Designing an antibody Fv against a polymerase beta nucleotidyltransferase domain

The starting design was an antibody Fv modelled against a polymerase beta nucleotidyltransferase domain-containing protein from the Bacteroidota/Chlorobiota group. Every structure and every effect on binding described here was computed, not measured.

Target: MDAILKNKIRGFFKDKPVLKAYLFGSHANGTSAQNSDIDILVELDHSQPIGLKFVRMQLELEELLNSKVDLVTARSLSKYILPEVERKKELIYER

Starting design: VH: EVKLLESGGGLVQPGGSLKLSCAASGFTDSYYSMNWVRQAPGKGLEWIGEINNKGTVINYTPSLKDKFIISRDNAKNTLYLQMIKVRSEDTALYYCVRLKYSPRGTASWGQGTLVTVSA VL: QAVVTQESALTTSPGETVTLTCRSSTGAIIAEDRLNWVQEKPDHLFTGLIGGPAFRAPGVPARFSGSLIGDKAALTITGAQTEDEAIYFCALWIDGLWVFGGGTKLTVL

This is the structural model for those sequences.
Amino acid sequence: MDAILKNKIRGFFKDKPVLKAYLFGSHANGTSAQNSDIDILVELDHSQPIGLKFVRMQLELEELLNSKVDLVTARSLSKYILPEVERKKELIYER
Amino acid sequence: EVKLLESGGGLVQPGGSLKLSCAASGFTDSYYSMNWVRQAPGKGLEWIGEINNKGTVINYTPSLKDKFIISRDNAKNTLYLQMIKVRSEDTALYYCVRLKYSPRGTASWGQGTLVTVSA
Amino acid sequence: QAVVTQESALTTSPGETVTLTCRSSTGAIIAEDRLNWVQEKPDHLFTGLIGGPAFRAPGVPARFSGSLIGDKAALTITGAQTEDEAIYFCALWIDGLWVFGGGTKLTVL
Repeated sequence: MDAILKNKIRGFFKDKPVLKAYLFGSHANGTSAQNSDIDILVELDHSQPIGLKFVRMQLELEELLNSKVDLVTARSLSKYILPEVERKKELIYER
Repeated sequence: EVKLLESGGGLVQPGGSLKLSCAASGFTDSYYSMNWVRQAPGKGLEWIGEINNKGTVINYTPSLKDKFIISRDNAKNTLYLQMIKVRSEDTALYYCVRLKYSPRGTASWGQGTLVTVSA
Repeated sequence: QAVVTQESALTTSPGETVTLTCRSSTGAIIAEDRLNWVQEKPDHLFTGLIGGPAFRAPGVPARFSGSLIGDKAALTITGAQTEDEAIYFCALWIDGLWVFGGGTKLTVL
């Protein structure tokens, strides 16, 4: 885990409609190849309109991190793979 | 680059069985599913089911789950569709499709393999 | 039983802007949804165009864009070309299933 990368992600989410963010996939388990996608699971703050902010967050994260980012919510994951993700995820941001 | 190639289609009689293959290459190990989708002549697209990249999670369209078995061999990077007791309505092009668990990801499609069920 | 609804056919002309829509029977389509726009060209050739509401696949022309309009997803072709004549499907992940719309036949005259 690159601490500089994690700090960028934490700073990014501070002004976003995000309650929690977790790293999962290869970057969470230390098996990432260079240029691997960054997998981030977020819990959104639905007390405010999200709309296309979700798309904008993903694009801005890709620019900030200079990497492809797969930004997901529990809604987008299969209910059948969520338990594995829940066991292996790493909390990186909490409001 | 993702490359998907289906094979194993052909002529089969009603009540028979057939096993389709999809050779896959050119992707790494983000969270994704491999999927079978079919298109009957003059019809739209029908999702058959999925299997995750590890082969541990398999889901089907409920009305189709007794007709098909999805499996994979990760050593060969190959996805399979076993068809069971085929009927004339199973005549279709069968596609292998890769889908990511992220909205970011677009679908990668194979070229399809034709199954014809004829008396 | 979730249903995804699309226009059955639309006609446009070269250079015009056309918008295809995709509606879910279960509620509004939102940016978090797993949505895919897929193009079917002759000889049953399928190409993924858009992932999520707006993410264009590599190599897809910039004239194709995705958006959300009200409760629907939309695929807009800005400056349609004759080679854009095709059938366009949307697919949504709903309650553990991929559900395809019926497809929109786009004619470019």

Numbering is sequential along each chain. Antibody residues are marked heavy or light, and unmarked residues belong to the target.

At the start, heavy CDR-H3 lay across the middle of the site, pairing heavy Lys100 with Asp37 and Asp70, and heavy Arg104 with Glu62. Heavy CDR-H1 and CDR-H2 met the helix bearing Ile81 and Glu84. The light chain covered Phe54, Val55 and the stretch from Arg75 to Ser78. This Fv was the first working design.

1. When heavy Tyr31Phe and light Arg34Leu were tested, predicted binding fell far behind the working design. Heavy Tyr31, in CDR-H1, had packed against Phe24, Gly25, Ile81 and Val85 and hydrogen-bonded to Glu84. Light Arg34, in CDR-L1, had bonded to the Ser76 backbone. Both changes removed polar groups, but no reliable pose emerged to show which mattered.

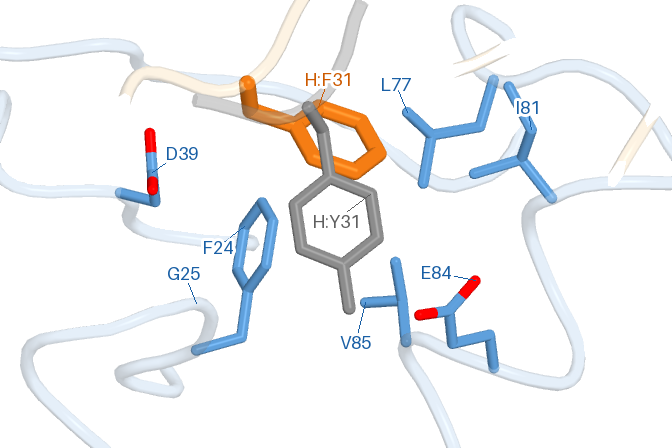
Heavy Tyr31Phe near Phe24, Ile81 and Glu84, with the old side chain gray, the new one orange and target residues blue. The close-ups each come from a single predicted structure, whose polar contacts are dashed; the text follows the consensus of the predictions, so the two can differ.

2. The variant with heavy Ser102Ile and light Phe55Leu was predicted to bind far worse. Heavy Ser102, in CDR-H3, had hydrogen-bonded to Asp70, which an isoleucine side chain cannot do. Light Phe55, in CDR-L2, had covered Val55, Gln58 and Leu59 with a ring broader than leucine. Either loss could have mattered, and the new pose was uncertain.

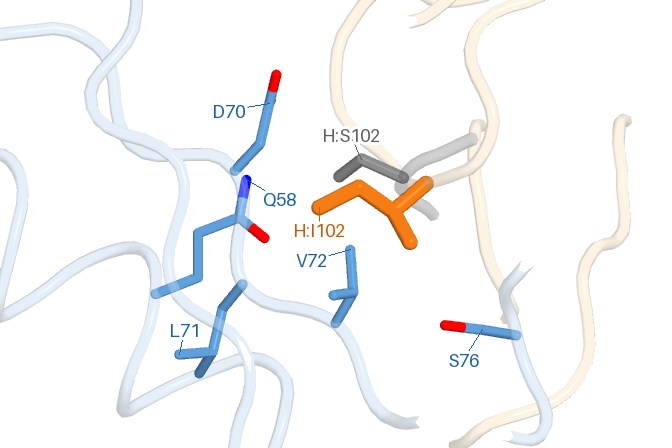
Heavy Ser102Ile with Asp70, Leu71 and Val72.

3. For heavy Asn53Gln with heavy Leu99Ala, the computed verdict was improvement. Neither position, in CDR-H2 and CDR-H3 respectively, held a steady target contact before or after, and light Arg34 lost its bond to Ser76. The contacts did not explain the gain. Both changes entered the working design.

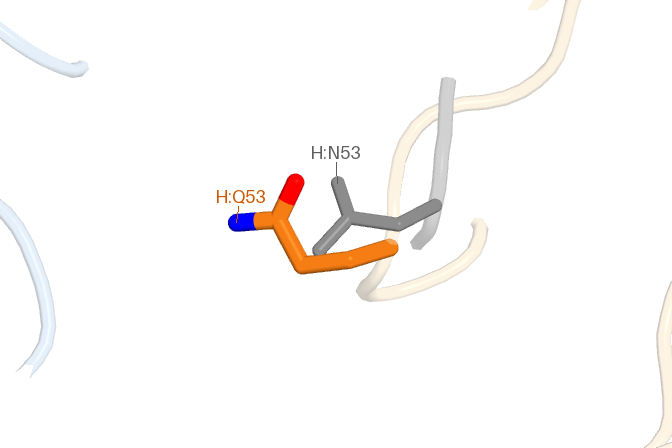
Heavy Asn53Gln, with no target residue near enough to draw.

4. Following light Ile30Ser and light Pro53Ile, predicted binding was reduced. In CDR-L1, light residue 30 traded packing against Arg75 for a hydrogen bond to it. In CDR-L2, light residue 53 lost its hold on Val55. The new bond may not have repaid the lost nonpolar contact, and the pair was dropped.

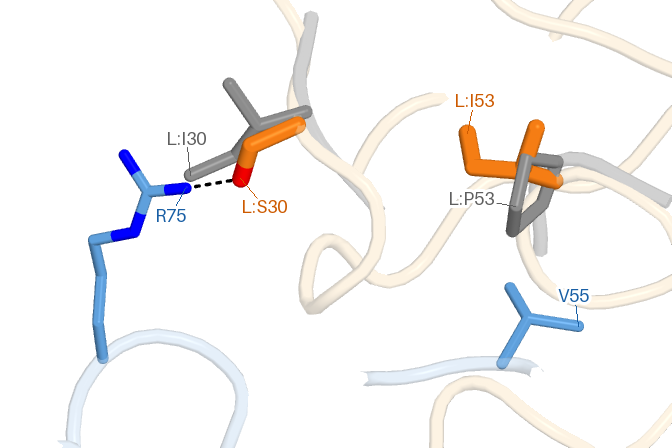
Light Ile30Ser and light Pro53Ile with Arg75 and Val55.

5. Heavy Lys100Arg with heavy Ser102Arg produced much weaker predicted binding. Heavy Lys100 had formed salt bridges with Asp37 and Asp70, and heavy Ser102 had rested against Asp70. Positive charge should suit these aspartates, so two bulky arginines perhaps crowded the site, though no dependable pose was available to check.

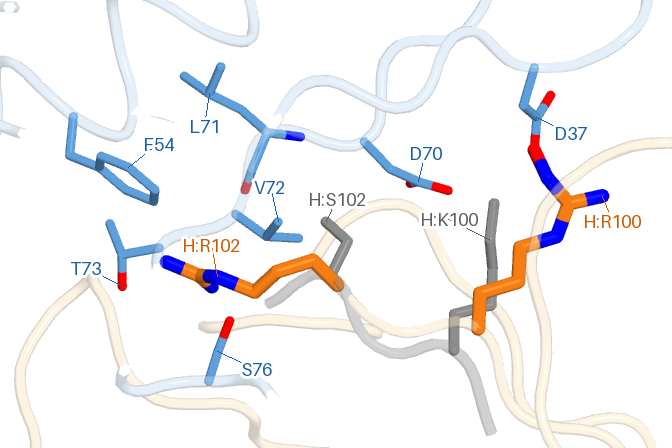
Heavy Lys100Arg and heavy Ser102Arg near Asp37, Asp70 and Val72.

6. Heavy Lys54Glu was rated affinity-enhancing in the model. This CDR-H2 lysine had paired with Glu84 while sitting near the like-charged Lys88. Glutamate reversed the arrangement, pairing with Lys88 and sitting near Glu84. Heavy Thr56 now hydrogen-bonded to Glu84 in place of heavy Tyr31, so the design plausibly gained by satisfying both charged residues of the helix. The change was kept.

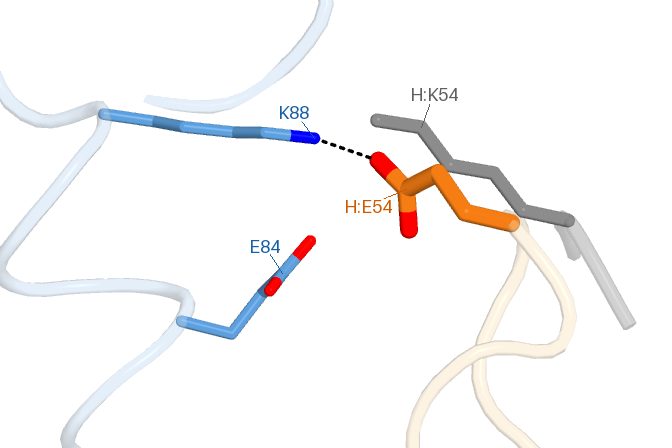
Heavy Lys54Glu with Glu84 and Lys88.

7. Tested alone, heavy Asp29Asn came out behind the working design in predicted binding. The CDR-H1 aspartate had hydrogen-bonded to the Ala33 backbone. Asparagine instead touched Ser36 and bonded to Ser26 through its own backbone. Since the two side chains are similar in size, the charged carboxylate probably suited this target loop better.

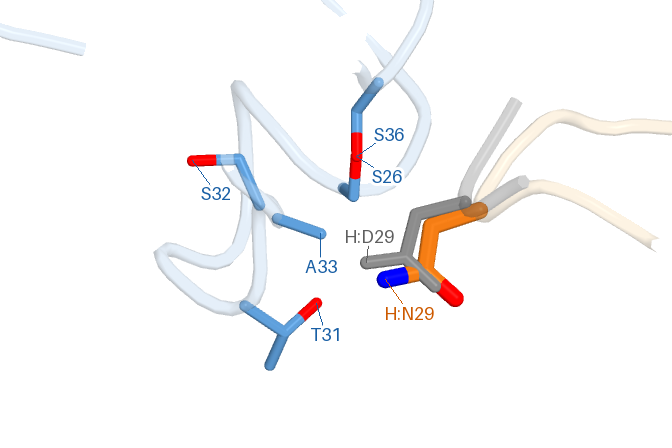
Heavy Asp29Asn with Ser26, Ala33 and Ser36.

8. The variant with heavy Asp29Ser and heavy Tyr31Phe was judged far worse in modelled binding. Heavy Ser29 made no steady contact. Heavy residue 31 left Phe24 and Gly25, lost its backbone bond to Asp39 and settled against Ala33 and Ser36. CDR-H1 seemed to have slipped, though neither change could be blamed alone.

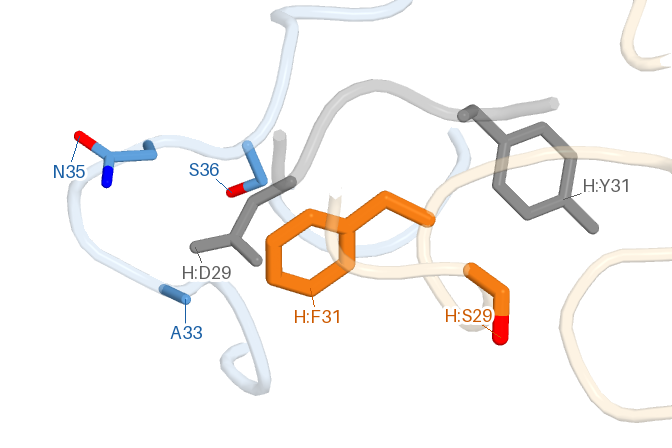
Heavy Asp29Ser and heavy Tyr31Phe near Ala33, Asn35 and Ser36, with the old binder laid onto the new pose.

9. With heavy Gly105Ser and light Ala54Val introduced, the predicted verdict was improvement. Neither original residue had a steady contact. Heavy Ser105, in CDR-H3, only grazed Asp70, while light Val54, in CDR-L2, took over packing against Val55 from light Pro53. A larger nonpolar side chain plausibly suited that helix face, although its share was not isolated. Both changes were carried forward.

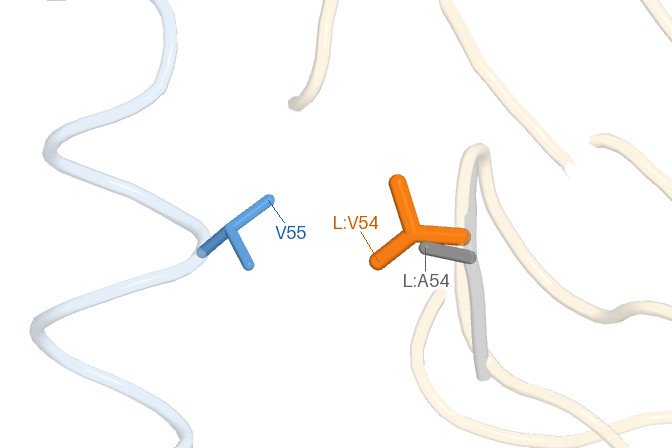
Light Ala54Val with Val55.

10. Following heavy Tyr101Arg and light Arg34His, predicted binding was greatly reduced, and no trustworthy pose remained. Heavy Tyr101, in CDR-H3, had lain against Val72, Leu77 and Ile81, a nonpolar patch ill suited to a charge. Light Arg34 had regained its bond to the Ser76 backbone, which the shorter histidine might not reach.

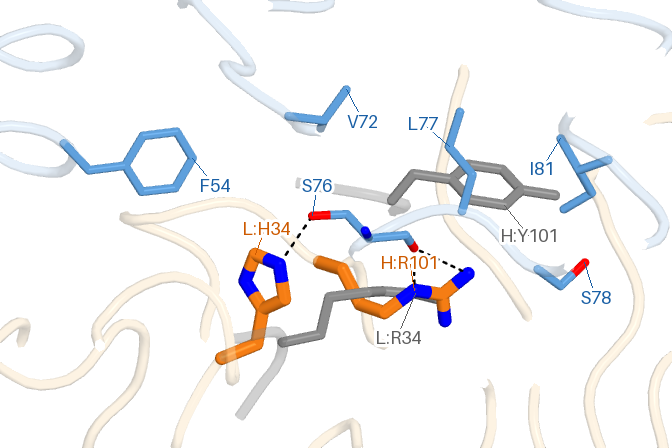
Heavy Tyr101Arg and light Arg34His near Val72, Ser76, Leu77 and Ile81.

11. Heavy Ser102Asn with light Arg34Asn produced far weaker computed binding. Heavy residue 102 still lay against Asp70, but hydrogen-bonded to it instead of to the Leu71 backbone. Light Asn34 merely brushed Ser76 and lost the backbone bond. Being polar was apparently not enough, and the reach of arginine may have mattered.

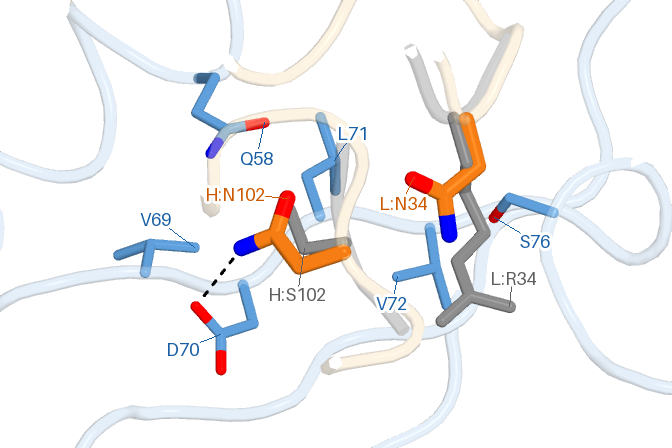
Heavy Ser102Asn and light Arg34Asn with Asp70, Leu71 and Ser76.

12. Heavy Asp29Ser, heavy Ala99Gly, heavy Ser105Gly and light Ile30Leu were together predicted to be strongly affinity-reducing. Heavy residue 29 lost its bonds to Ser26 and Ser36, and its CDR-H1 neighbours let go of Phe24, Asp37 and Asp39. Light Leu30 still packed against Arg75. The glycines made no steady contact and may have loosened CDR-H3.

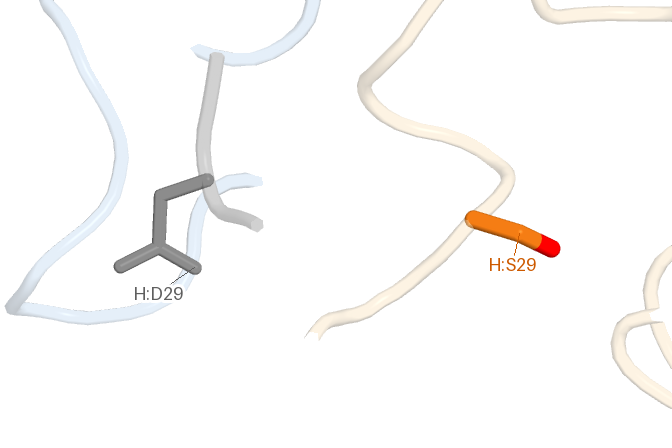
Heavy Asp29Ser, with the old binder laid onto the new pose and no target residue near enough to draw.

13. When heavy Asp29Ser and light Trp93Phe were tested, predicted binding fell behind the working design. Heavy Ser29 again made no steady contact, and heavy Tyr31 moved from Phe24 toward Ala33. In CDR-L3, light Phe93 kept Ser76 and Ser78 but missed Leu77, which the larger tryptophan had covered. Either loss could account for the decline.

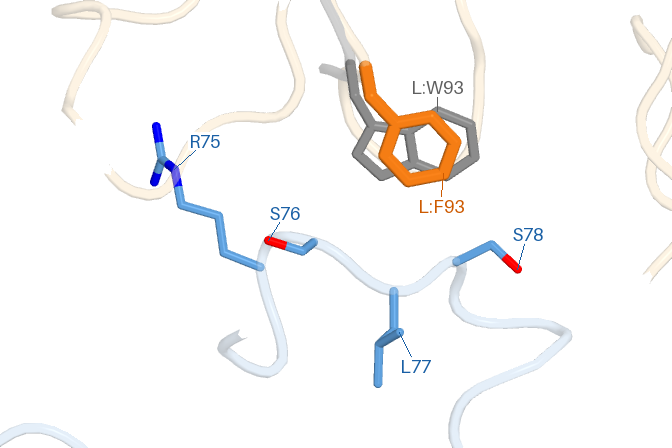
Light Trp93Phe with Ser76, Leu77 and Ser78.

14. The variant with heavy Tyr31Gly, Lys100Leu, Pro103His and Arg104Lys was predicted to bind far worse. Heavy Gly31 lost Phe24 and Asp39, and heavy Leu100 gave up the salt bridges to Asp37 and Asp70. Heavy His103, like the proline, touched the target only lightly, while heavy Lys104 kept the pairing with Glu62. The pose shifted, probably because a ring and a central charge vanished together.

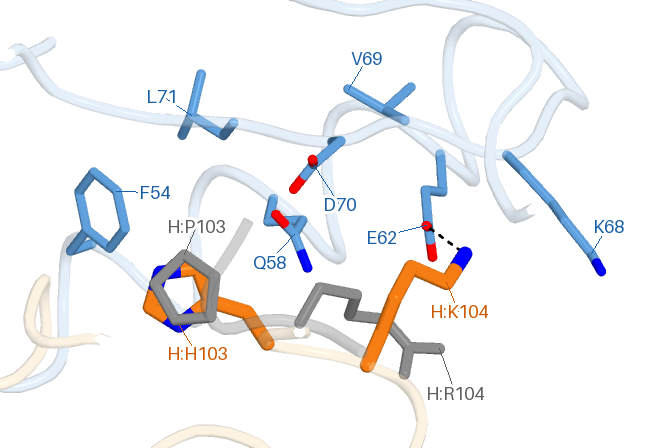
Heavy Pro103His and heavy Arg104Lys near Gln58, Glu62 and Asp70.

15. For heavy Ser30Asp, heavy Tyr31Phe, heavy Pro103Gly and light Ile30Leu, the computed verdict was improvement. Heavy Asp30 added a hydrogen bond to the Asp37 backbone despite their like charges. Heavy Phe31 gave up a backbone bond to Asp39 but packed against Phe24, Asp39, Leu77, Ile81 and Val85, and heavy Lys100 gained a salt bridge to Asp39. Heavy Gly103 had no steady contact, and light Leu30 only skimmed Arg75. The same phenylalanine had appeared in designs 1 and 8, so its value seemed to depend on the accompanying residues. All four changes were kept.

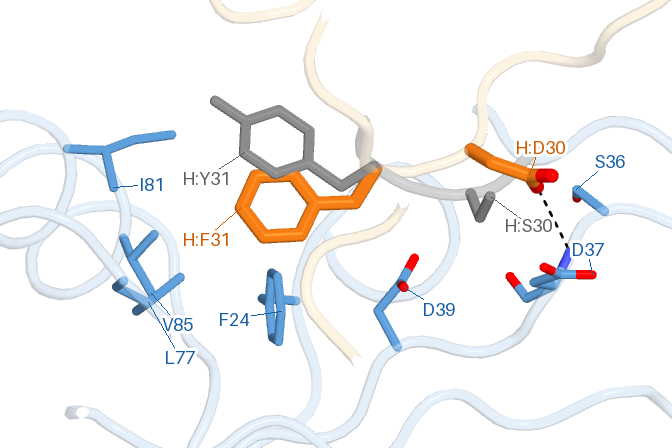
Heavy Ser30Asp and heavy Tyr31Phe with Phe24, Asp37, Leu77, Ile81 and Val85.

16. Following heavy Tyr101Val and heavy Ser102Gly, modelled binding was sharply reduced. Heavy Val101 kept Leu77 and Ile81 but lost Val72, and heavy Gly102 lost the hydrogen bond to Asp70. Heavy Phe31 also left Leu77 and Ile81, suggesting that the smaller CDR-H3 side chains unsettled the neighbouring packing.

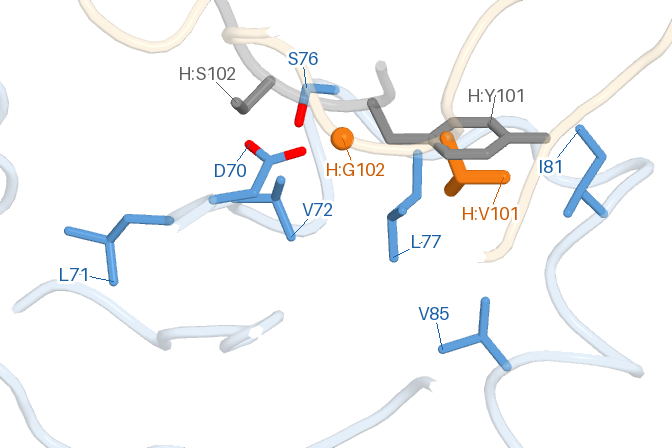
Heavy Tyr101Val and heavy Ser102Gly with Asp70, Val72, Leu77 and Ile81.

17. Heavy Asp29Val, heavy Phe31Gly, heavy Asn59Asp and light Leu30Ile produced much weaker predicted binding. Heavy Val29 lost the aspartate's slight contacts, and heavy Gly31 lost all of the ring's packing. In CDR-H2, heavy Asp59 stayed against Tyr80 and added a bond to Ser78, while light Ile30 packed against Arg75 again. These gains probably could not offset the missing ring.

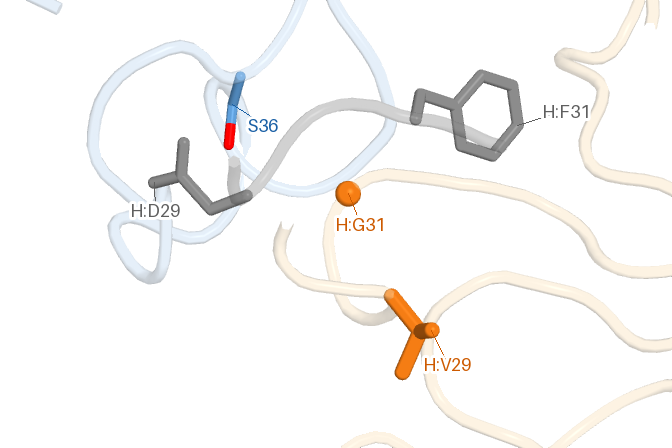
Heavy Asp29Val and heavy Phe31Gly near Ser36, with the old binder laid onto the new pose.

18. Heavy Asp29Tyr with light Ala31Met, Glu32Phe and Trp93Met was rated strongly affinity-reducing in the model. In CDR-L1, light Met31 packed against Gly51 and Val55, where alanine had made only slight contact, and light Phe32 added His46 and Arg75 to the glutamate's partners. However, heavy Tyr29 made no steady contact, and light Met93 lost tryptophan's bonds to the Arg75 and Ser76 backbone and nearly all its packing. Those losses presumably outweighed the added surface.

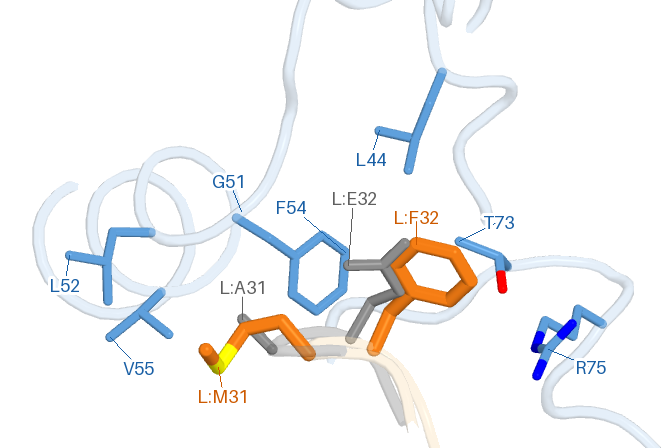
Light Ala31Met and light Glu32Phe with Leu44, Gly51, Phe54, Val55 and Arg75.

Design 15 was the best overall, with a confidently modelled interface and far better predicted binding than the start. It carried heavy Ser30Asp, Tyr31Phe, Asn53Gln, Lys54Glu, Leu99Ala, Pro103Gly and Gly105Ser, together with light Ile30Leu and Ala54Val.

Final design: VH: EVKLLESGGGLVQPGGSLKLSCAASGFTDDFYSMNWVRQAPGKGLEWIGEINQEGTVINYTPSLKDKFIISRDNAKNTLYLQMIKVRSEDTALYYCVRAKYSGRSTASWGQGTLVTVSA VL: QAVVTQESALTTSPGETVTLTCRSSTGAILAEDRLNWVQEKPDHLFTGLIGGPVFRAPGVPARFSGSLIGDKAALTITGAQTEDEAIYFCALWIDGLWVFGGGTKLTVL

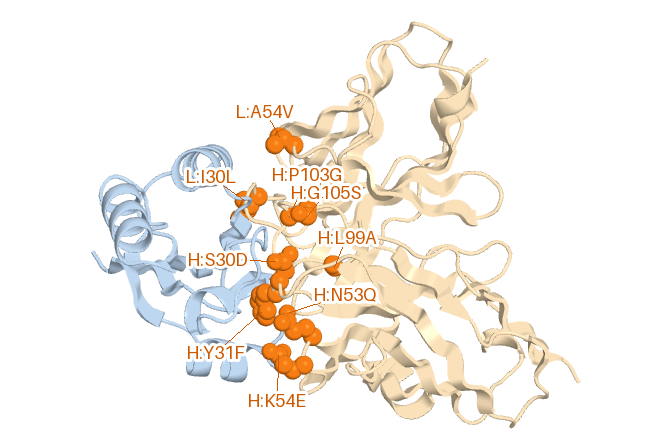
The whole final complex, with the target pale blue, the binder pale orange and side chains that differ from the start as orange spheres.

For this target, the predictions favored a mixture of matched charges and aromatic packing. The acidic cluster of Asp37, Asp39 and Asp70 was best served by heavy Lys100, with the small, polar heavy Ser102 alongside. Glu62 paired with a positive side chain at heavy 104, and Arg75 with light Asp33. Lys88 favored glutamate at heavy 54, while heavy Thr56 bonded to Glu84. The nonpolar surface around Phe24, Val72, Leu77 and Ile81 favored rings at heavy 31 and 101. Val55 suited light Val54 and Phe55, and the backbone around Ser76 suited light Arg34 and Trp93.

The predictions argued against replacing heavy Asp29, even though its final contacts were slight. They also disfavored removing the aromatic rings, altering heavy Lys100 or Ser102, and shortening light Arg34. Only the changes at heavy 29 and 54 were tested singly, so the other preferences remain inferences from combinations.